The target is a dihydrodipicolinate synthase family protein from Actinomycetes: MTATSDPPPDTARFVAHLDARMRAGVLCFPLTPFTADGELDLGAFREYFAGQLEADPAAAFVACGTGEFFSLTLDEYSALLRTAVEVADGRVPVLAGVGYGWALARQFAERAVDAGADGGLLMPHYLVKA

The starting antibody Fv, numbered sequentially along each chain (H: heavy, L: light; unprefixed residues are the target's): VH: EVQLQQSGAELVKPGASVKLSCTASGFNAKFSYSHWVKQRPEQGLEWIGRIGLAIGIAKYDPKFQGKATITADTSSNTAYLQLSSLTSEDTAVYYCARGNTMKYWGQGTTLTVSS VL: DIVLTQSQKFMSTSVGDRVSVTCKASQNIIDFLAWYQQKPGQSPKALIYSASNRFSGVPDRFTGSGSGTDFTLTISNVQSEDLAEYFCQQSNQLPYTFGGGTKLEIK

Predicted structure:
């Protein structure tokens, strides 16, 4: 009788858990609403995203392609993610789009971590697939 | 019904270390945060830091960097606050809170640092 | 760090009145402001998140409003059990910070 295999490092265990969860459920890619004046509409996002989460998705990918990643300022990105994390309230992992060149991608990743995102999705130049 | 139960009051000498605990029951938000907050009667509430319960990464107010260490044990649903090199300035009530919005609060742990 | 200023340290009111507790942020925090109630001898209780959203179980007489830098917690039809200290808290950026508190006394 052996114990379960040696647990992976905390990060590796989290990644494996997240991967298994995402394979078993539906993924949510929320849209980012803007006002008629082109400003980020966090109130509308809050209501819209809460509705999306009623379906109990396996994860939410905020500020990705459908979430207008390339149209957000760094401050808009941070506010959107912080709102998403508040609405999800730890029930659903929140993943954030991260892209551009290395230096700018690092700034976006730092903002995502500070906003409370659980991970990132690397956004390549227009999703070039192998 | 979420309940956060904190460890009992501590009386310690300057220079020592202490480890406070906070155990949650009924809390099922795996991807949430556990926070620690310090309260002194005339200083109000001070956020010490938080730890992501799933990812295990802690973030601190710079004022507590080096003073505080926040950890969590997911198997027992318990978060910990370790305070080192204690001084009279560390005498306070310490609260744990859970949720991305700090919705749930423990009863508080009184720490007294006295020579 | 973002400083939150609650200019009134003490307020006195009567049962049935309406009272407003203010909180001013040192910079734009959009709507990332929460309100907490702490009754004597008790831990803080969460009332409002995102400036205006009540947590489940919080009475309707507690209303949050404001955005940007100026925020208000309004208590309508004050009850004797509302004797407490009220704190605002920002989550716009780390580190999170609290206001200095406003003690509400009920005559």
């Amino acid at each position: 009788m052996t114990a379960t295999s040696d647990p992976p490092p905390d990060t590796a265990r989290f990644v494996a858990h997240l991967d298994a969860r995402m394979r078993a459920g539906v993924l949510c890619f929320p849209l980012t609403p803007f006002t008629a004046d082109g400003e980020l509409d966090l109130g509308a996002f809050r209501e819209y995203f809460a509705g999306q989460l009623e379906a109990d998705p396996a994860a939410a990918f905020v500020a990705c392609g459908t979430g207008e990643f390339f149209s957000l300022t760094l401050d808009e990105y941070s506010a959107l993610l912080r709102t998403a994390v508040e609405v999800a309230d730890g029930r659903v992992p929140v993943l954030a789009g991260v892209g551009y060149g290395w230096a700018l991608a690092r700034q976006f990743a730092e903002r995502a971590v500070d906003a409370g995102a659980d991970g990132g999705l690397l956004m390549p130049h227009y999703l070039v697939k192998a | 019904e979420v309940q956060l139960q904190q460890s009992g009051a501590e009386l310690v000498k300057p220079g020592a270390s202490v480890k406070l605990s906070c155990t949650a029951s009924g809390f099922n938000a795996k991807f949430s945060y556990s926070h620690w907050v310090k309260q002194r009667p005339e200083q109000g509430l001070e956020w010490i830091g938080r730890i992501g319960l799933a990812i295990g990464i802690a973030k601190y107010d710079p004022k507590f960097q080096g003073k505080a260490t926040i950890t969590a044990d997911t198997s027992s649903n318990t978060a910990y606050l370790q305070l080192s090199s204690l001084t009279s300035e560390d005498t306070a009530v310490y609260y744990c809170a859970r949720g991305n919005t700090m919705k749930y609060w423990g009863q508080g742990t009184t720490l007294t640092v006295s020579s | 760090d973002i400083v939150l200023t609650q200019s009134q340290k003490f307020m006195s009111t009567s049962v049935g009145d309406r009272v407003s507790v203010t909180c001013k942020a040192s910079q734009n925090i959009i709507d990332f402001l929460a309100w907490y109630q702490q009754k004597p001898g008790q831990s803080p209780k969460a009332l409002i998140y995102s400036a205006s959203n009540r947590f489940s179980g919080v009475p309707d007489r507690f209303t949050g409003s404001g955005s940007g830098t100026d925020f208000t917690l309004t208590i309508s039809n004050v009850q004797s059990e509302d004797l407490a200290e009220y704190f605002c808290q920002q989550s716009n950026q780390l580190p999170y910070t609290f206001g200095g508190g406003t003690k509400l006394e009920i005559k």

Every structure and binding effect described here comes from computation, not experiment.

Q: What does H:Phe31Tyr/L:Asp31Gln do?

A: The mutant is predicted to bind more tightly and becomes the parent sequence. In CDR-H1, H:Tyr31 keeps the ring's packing against Phe14, Arg21, Gly90, Val92 and Pro93. It leaves Asp118, reaches Arg91 and hydrogen-bonds to His17, which a phenylalanine side chain cannot do. In CDR-L1, L:Gln31 trades a salt bridge with Arg46 for contact with Leu42. Either substitution could be responsible.

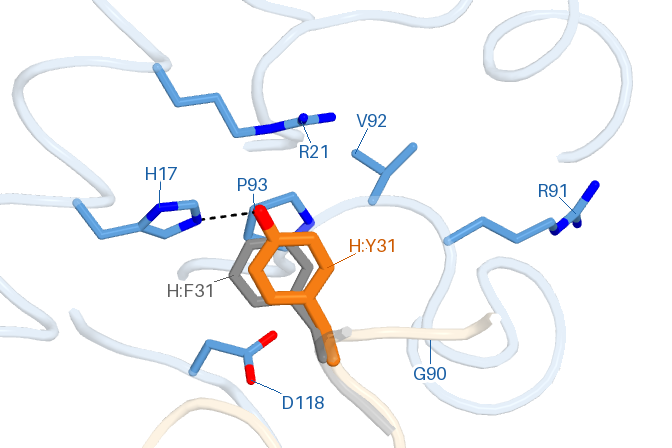
H:Phe31Tyr near His17, Arg21 and Pro93, with the old side chain gray, the new one orange and target residues blue. Throughout, dashed lines are the polar contacts of just the one model drawn; the description keeps to bonds found in a majority of the models.

Q: How does H:Tyr31His/H:Ala54Leu/L:Phe32Ile fare?

A: Predicted affinity is far lower. The substitutions alter the ring at H:31, a CDR-H2 contact with Phe14, and the CDR-L1 ring lying against Ala79, Arg82 and Glu86. Shrinking both aromatics may cost packing, but the model cannot place this mutant reliably, so its contacts are unknown.

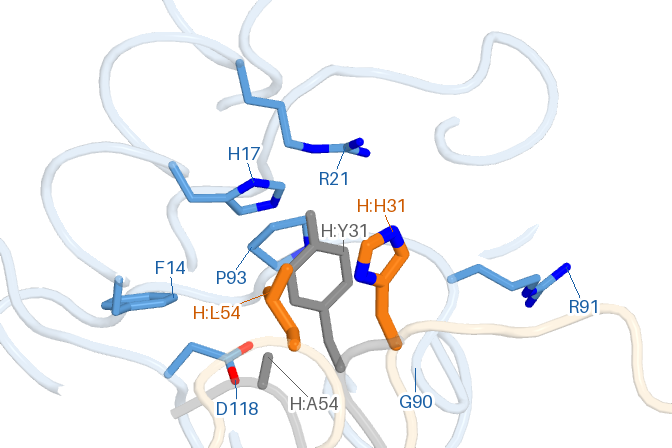
H:Tyr31His/H:Ala54Leu near Phe14, His17 and Pro93.

Q: What about H:Tyr31Trp/H:Tyr33Asn/L:Asn53Pro?

A: This is a poorer predicted binder. H:Trp31 still meets Phe14 and Pro93 but loses Arg21, Val92 and the hydrogen bonds to His17 and Gly90, suggesting that the larger ring fits less well. H:Asn33 drops the tyrosine's bond to the Gly116 backbone, and CDR-L2's L:Pro53 gives up a faint contact with Arg46.

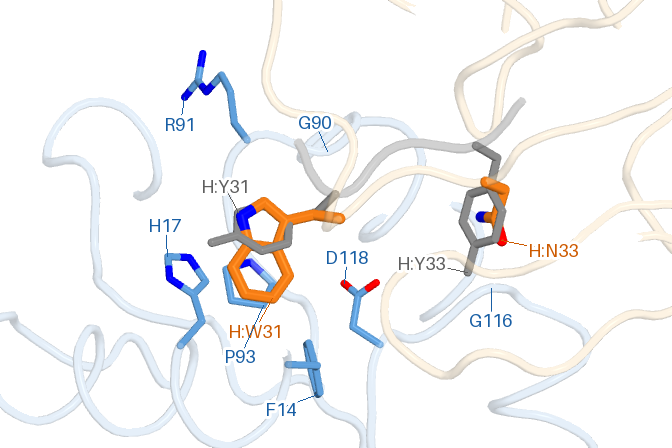
H:Tyr31Trp/H:Tyr33Asn near Phe14, His17 and Gly116.

Q: What follows from H:Asn100Arg/L:Ile30Thr?

A: The calculation strongly disfavors it. In CDR-H3, H:Asn100 hydrogen-bonds to the Val85 backbone and rests against Asp89. The longer arginine bonds instead to the Gly116 backbone and pairs with Asp118. Meanwhile H:Tyr31 loses Phe14 and its His17 bond, and H:Lys30 its Gly90 bond, which probably outweighs the new salt bridge. L:Thr30 sheds only marginal contacts.

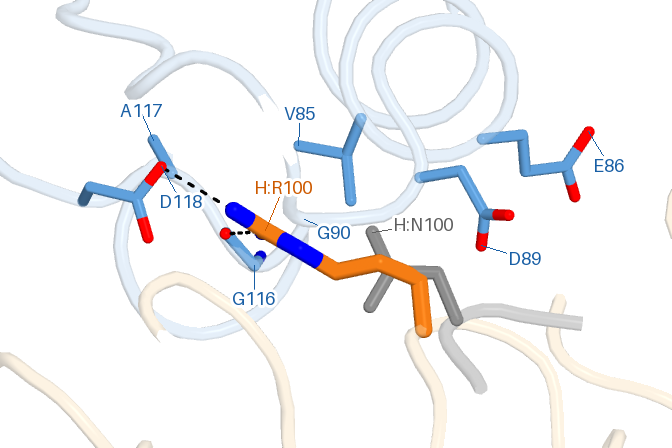
H:Asn100Arg among Val85, Asp89, Gly116 and Asp118.

Q: And H:Asn100Ser/L:Asn92Ile?

A: It is predicted to bind much more weakly. H:Ser100 bonds to Glu86 and Asp89 instead of Val85, and CDR-L3's L:Ile92 loses a backbone bond to Arg82. The antibody shifts, costing CDR-H1 contacts with Gly90 and Phe14. Since both replacements of H:Asn100 accompany such losses, asparagine may help position that loop.

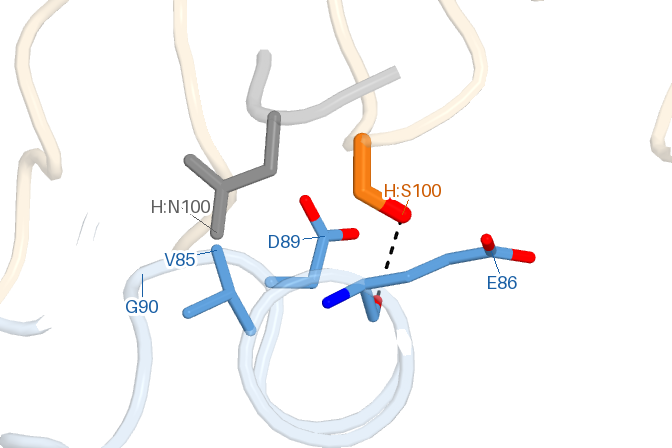
H:Asn100Ser beside Val85, Glu86 and Asp89.

Q: How does H:Ala29Asn/H:Tyr31Asn/H:Ser32Gln compare?

A: These CDR-H1 substitutions are expected to hurt badly. H:Asn29 moves from Gly90 to a backbone bond with Arg91, while H:Asn31 and H:Gln32 bond to Asp89. The tyrosine's broad packing disappears, as does the H:Lys30 bond to Gly90. Polar contacts seem a poor exchange for covering Phe14 and Pro93.

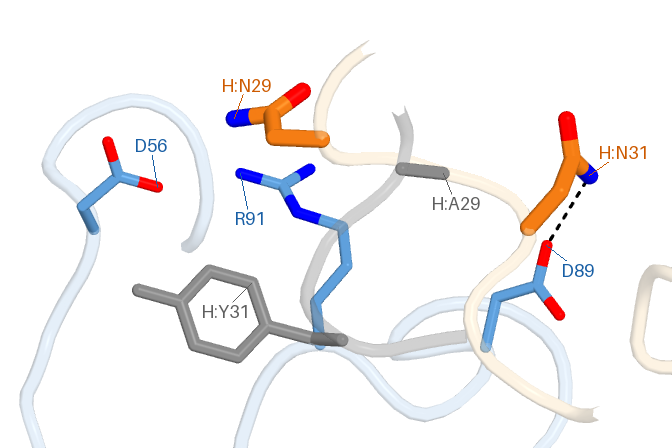
H:Tyr31Asn/H:Ala29Asn near Asp89 and Arg91, with the old binder superimposed on the new pose.

Q: What happens with H:Tyr31Leu/H:Ile55Pro?

A: Predicted affinity falls steeply. CDR-H2's H:Pro55 meets Phe14 as isoleucine does, but H:Leu31 retains only Gly90 and Pro93, and the backbone bonds to Gly90 vanish. Hydrophobicity alone appears insufficient at H:31, where leucine lacks the ring's reach.

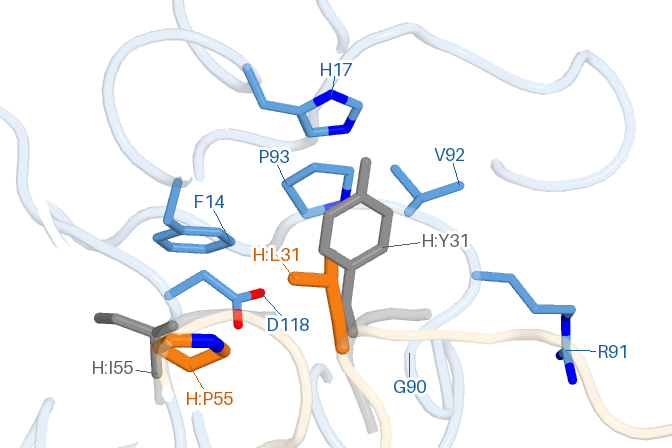
H:Tyr31Leu/H:Ile55Pro near Phe14, Gly90 and Pro93.

Q: What does H:Ala29Asn/H:Ala54Met/H:Ile55Thr bring?

A: It is a better predicted binder and replaces the parent sequence. H:Asn29 keeps alanine's Gly90 contact and adds hydrogen bonds to the backbone and side chain of Asp89. The long, flexible H:Met54 reaches His17 as well as Phe14, while H:Thr55 stays on Phe14. These additions plausibly help because they supplement H:Tyr31, though their separate effects are unknown.

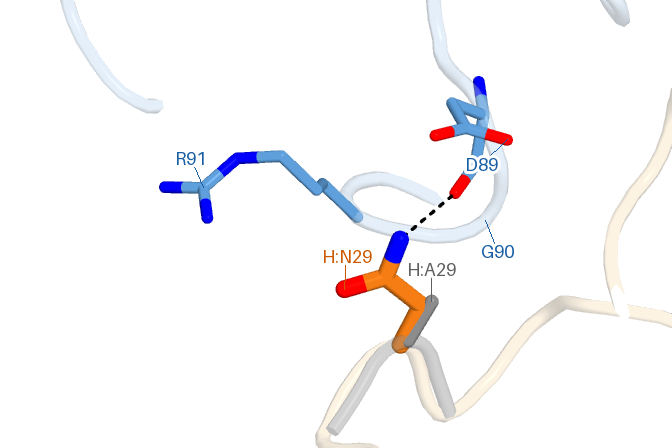
H:Ala29Asn beside Asp89, Gly90 and Arg91.

Q: Where does H:Asn29Pro/H:Gly56Leu lead?

A: Predicted affinity is about unchanged, so the parent sequence stays. H:Pro29 keeps Gly90 but, lacking a hydrogen-bond donor, loses the Asp89 bonds. CDR-H2's H:Leu56 only grazes Asp10 and Arg13. New backbone bonds from H:Met54 to Arg13 and H:Asn100 to Arg82 may compensate, or the Asp89 bonds may matter little.

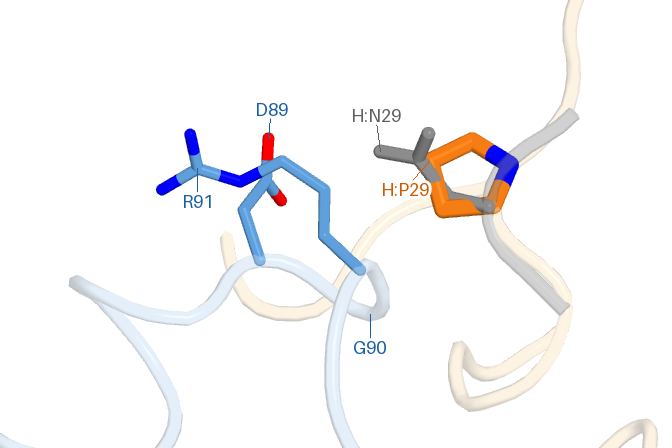
H:Asn29Pro beside Asp89, Gly90 and Arg91.

Q: What is the effect of H:Ser32Met/H:Tyr33Arg/H:Thr55Ser?

A: The calculation shows no real preference, and the mutant is set aside. H:Arg33 keeps a bond to the Gly116 backbone, adds one to Ala117 and forms a salt bridge with Asp118. H:Ser55 remains on Phe14. H:Met32 settles against Asp89, but H:Asn29 and H:Asn100 lose contacts there, so gains and losses may cancel.

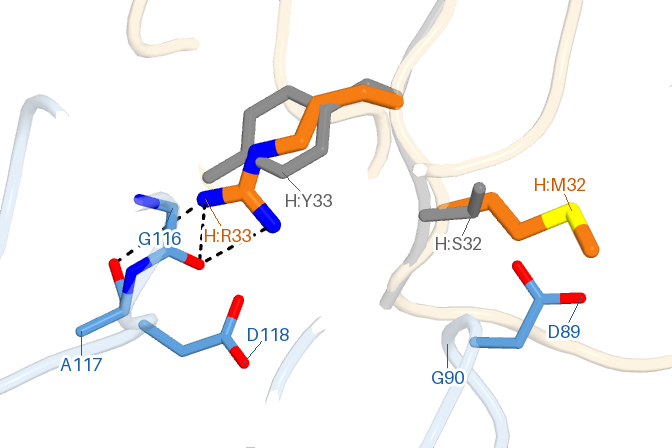
H:Tyr33Arg/H:Ser32Met near Asp89, Gly116 and Asp118.

Q: How does H:Tyr33His/H:Ala58Thr turn out?

A: The calculation favors it, making it the parent sequence. H:His33 rests on Gly116 without tyrosine's hydrogen bond, and H:58 in CDR-H2 has no stable target contact before or after. H:Thr55 gains Asp118, while H:Asn29 loses its bond to the Asp89 side chain. These contacts do not readily explain the gain.

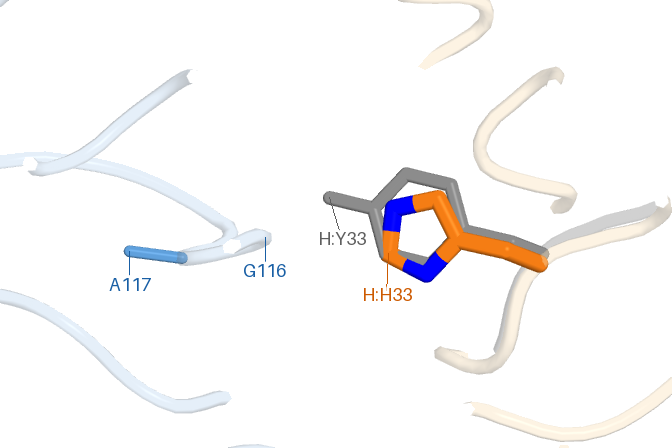
H:Tyr33His beside Gly116 and Ala117.

Q: What about H:Tyr31Ser/H:Thr58Ile/L:Tyr49Arg?

A: Weaker binding is predicted. H:Ser31 still meets Gly90 and Pro93 but is too short to replace the ring against Phe14, His17 and Arg21. H:Met54 spreads onto Pro93, apparently without making up the loss. Framework residue L:49, previously marginal, now forms a salt bridge with Asp89 but sits near the like-charged Arg46. H:Ile58 stays off the target.

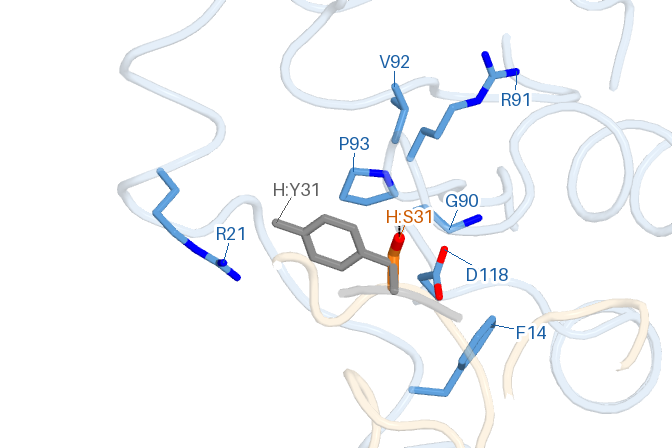
H:Tyr31Ser near Phe14, Arg21 and Pro93.

Q: What comes of L:Gln31Asn/L:Asn92Tyr?

A: It is expected neither to help nor to hurt, and is not kept. L:Asn31 loses glancing contacts with Leu42, Arg46 and Thr83, while its neighbors pick up Leu42. L:Tyr92 preserves the bond to Arg82, which uses the binder's backbone and so can survive a change of side chain.

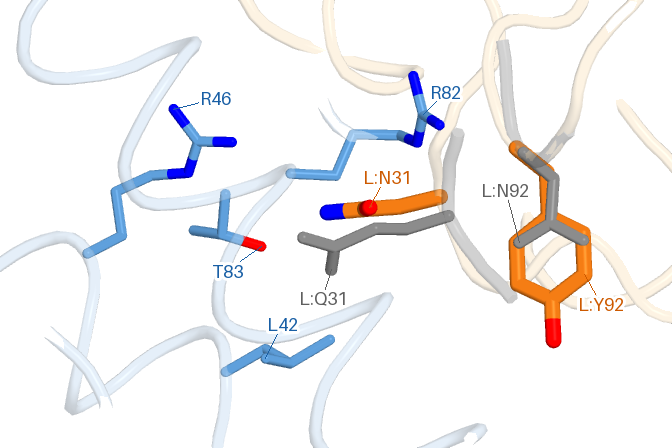
L:Asn92Tyr/L:Gln31Asn near Leu42, Arg46 and Arg82.

Q: How does H:Ser32Thr/L:Ser91Asp perform?

A: Predicted binding holds about level, leaving the parent sequence in place. H:Thr32 remains peripheral. In CDR-L3, L:Asp91 keeps its backbone bond to Arg82 and adds a salt bridge. However, it also approaches the negative Glu86, and L:Asn92 loses its Arg82 bond, possibly offsetting the attraction.

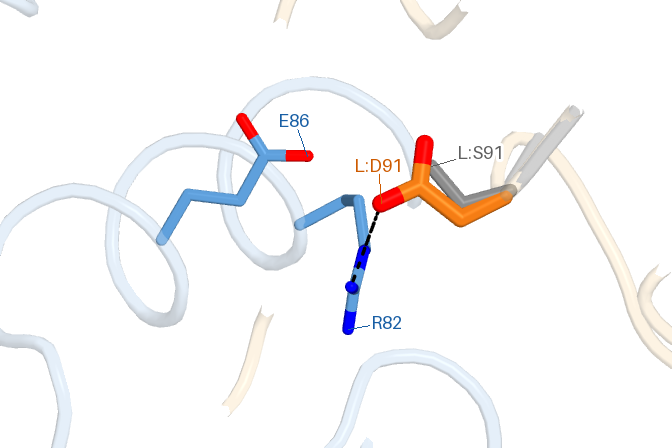
L:Ser91Asp with Arg82 and Glu86.

Q: And H:Tyr31Arg/H:Ser32Arg?

A: This is a much poorer predicted binder. H:Arg31 forms a salt bridge with Asp89, and the formerly peripheral H:32 forms one with Asp118. Yet the tyrosine's packing and His17 bond are gone, along with H:Asn29's hold on Asp89 and Gly90. Charge pairing appears unable to replace the ring.

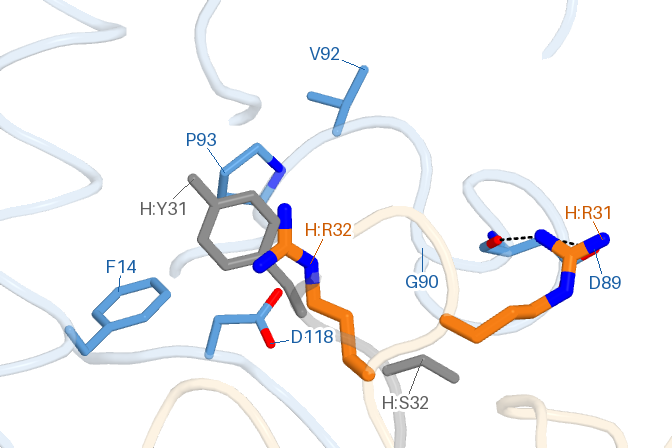
H:Tyr31Arg/H:Ser32Arg near Phe14, Asp89 and Asp118, with the old binder superimposed on the new pose.

The best design carries H:Ala29Asn/H:Phe31Tyr/H:Tyr33His/H:Ala54Met/H:Ile55Thr/H:Ala58Thr/L:Asp31Gln. Its interface is confidently modelled, and it is predicted to bind far more tightly than the starting antibody.

Its sequence is: VH: EVQLQQSGAELVKPGASVKLSCTASGFNNKYSHSHWVKQRPEQGLEWIGRIGLMTGITKYDPKFQGKATITADTSSNTAYLQLSSLTSEDTAVYYCARGNTMKYWGQGTTLTVSS VL: DIVLTQSQKFMSTSVGDRVSVTCKASQNIIQFLAWYQQKPGQSPKALIYSASNRFSGVPDRFTGSGSGTDFTLTISNVQSEDLAEYFCQQSNQLPYTFGGGTKLEIK

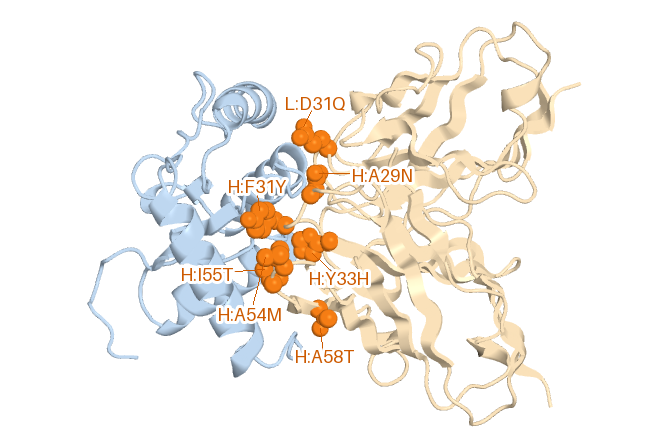
The final complex, with the target pale blue, the binder pale orange and side chains that differ from the start as orange spheres.

Q: What does this target want from a binder?

A: The predictions chiefly favor tyrosine at H:31, covering Phe14, Arg21 and the Gly90–Pro93 loop and bonding to His17. Every mutant replacing it is disfavored, although each carries other substitutions too. Around it, the favored design has backbone bonds from H:30 and H:31 to Gly90, methionine at H:54 against Phe14 and His17, histidine at H:33 on Gly116, and a compact polar asparagine at H:100 beside Val85 and Asp89. H:29 and H:55 appear more tolerant.

The aromatic L:Phe32 and the backbones of L:91 and L:92 engage the helix bearing Arg82. H:Arg50 and H:Lys59 hold Val113 and Asp114, and L:Ser50 bonds to Arg46 and Glu86, though these three binder positions are untested.

The predictions argue against disturbing CDR-H1's fit on Gly90, trading aromatic packing for polar contacts, or placing charges near like charges. No mutant that adds a salt bridge is predicted to bind more tightly than its parent sequence.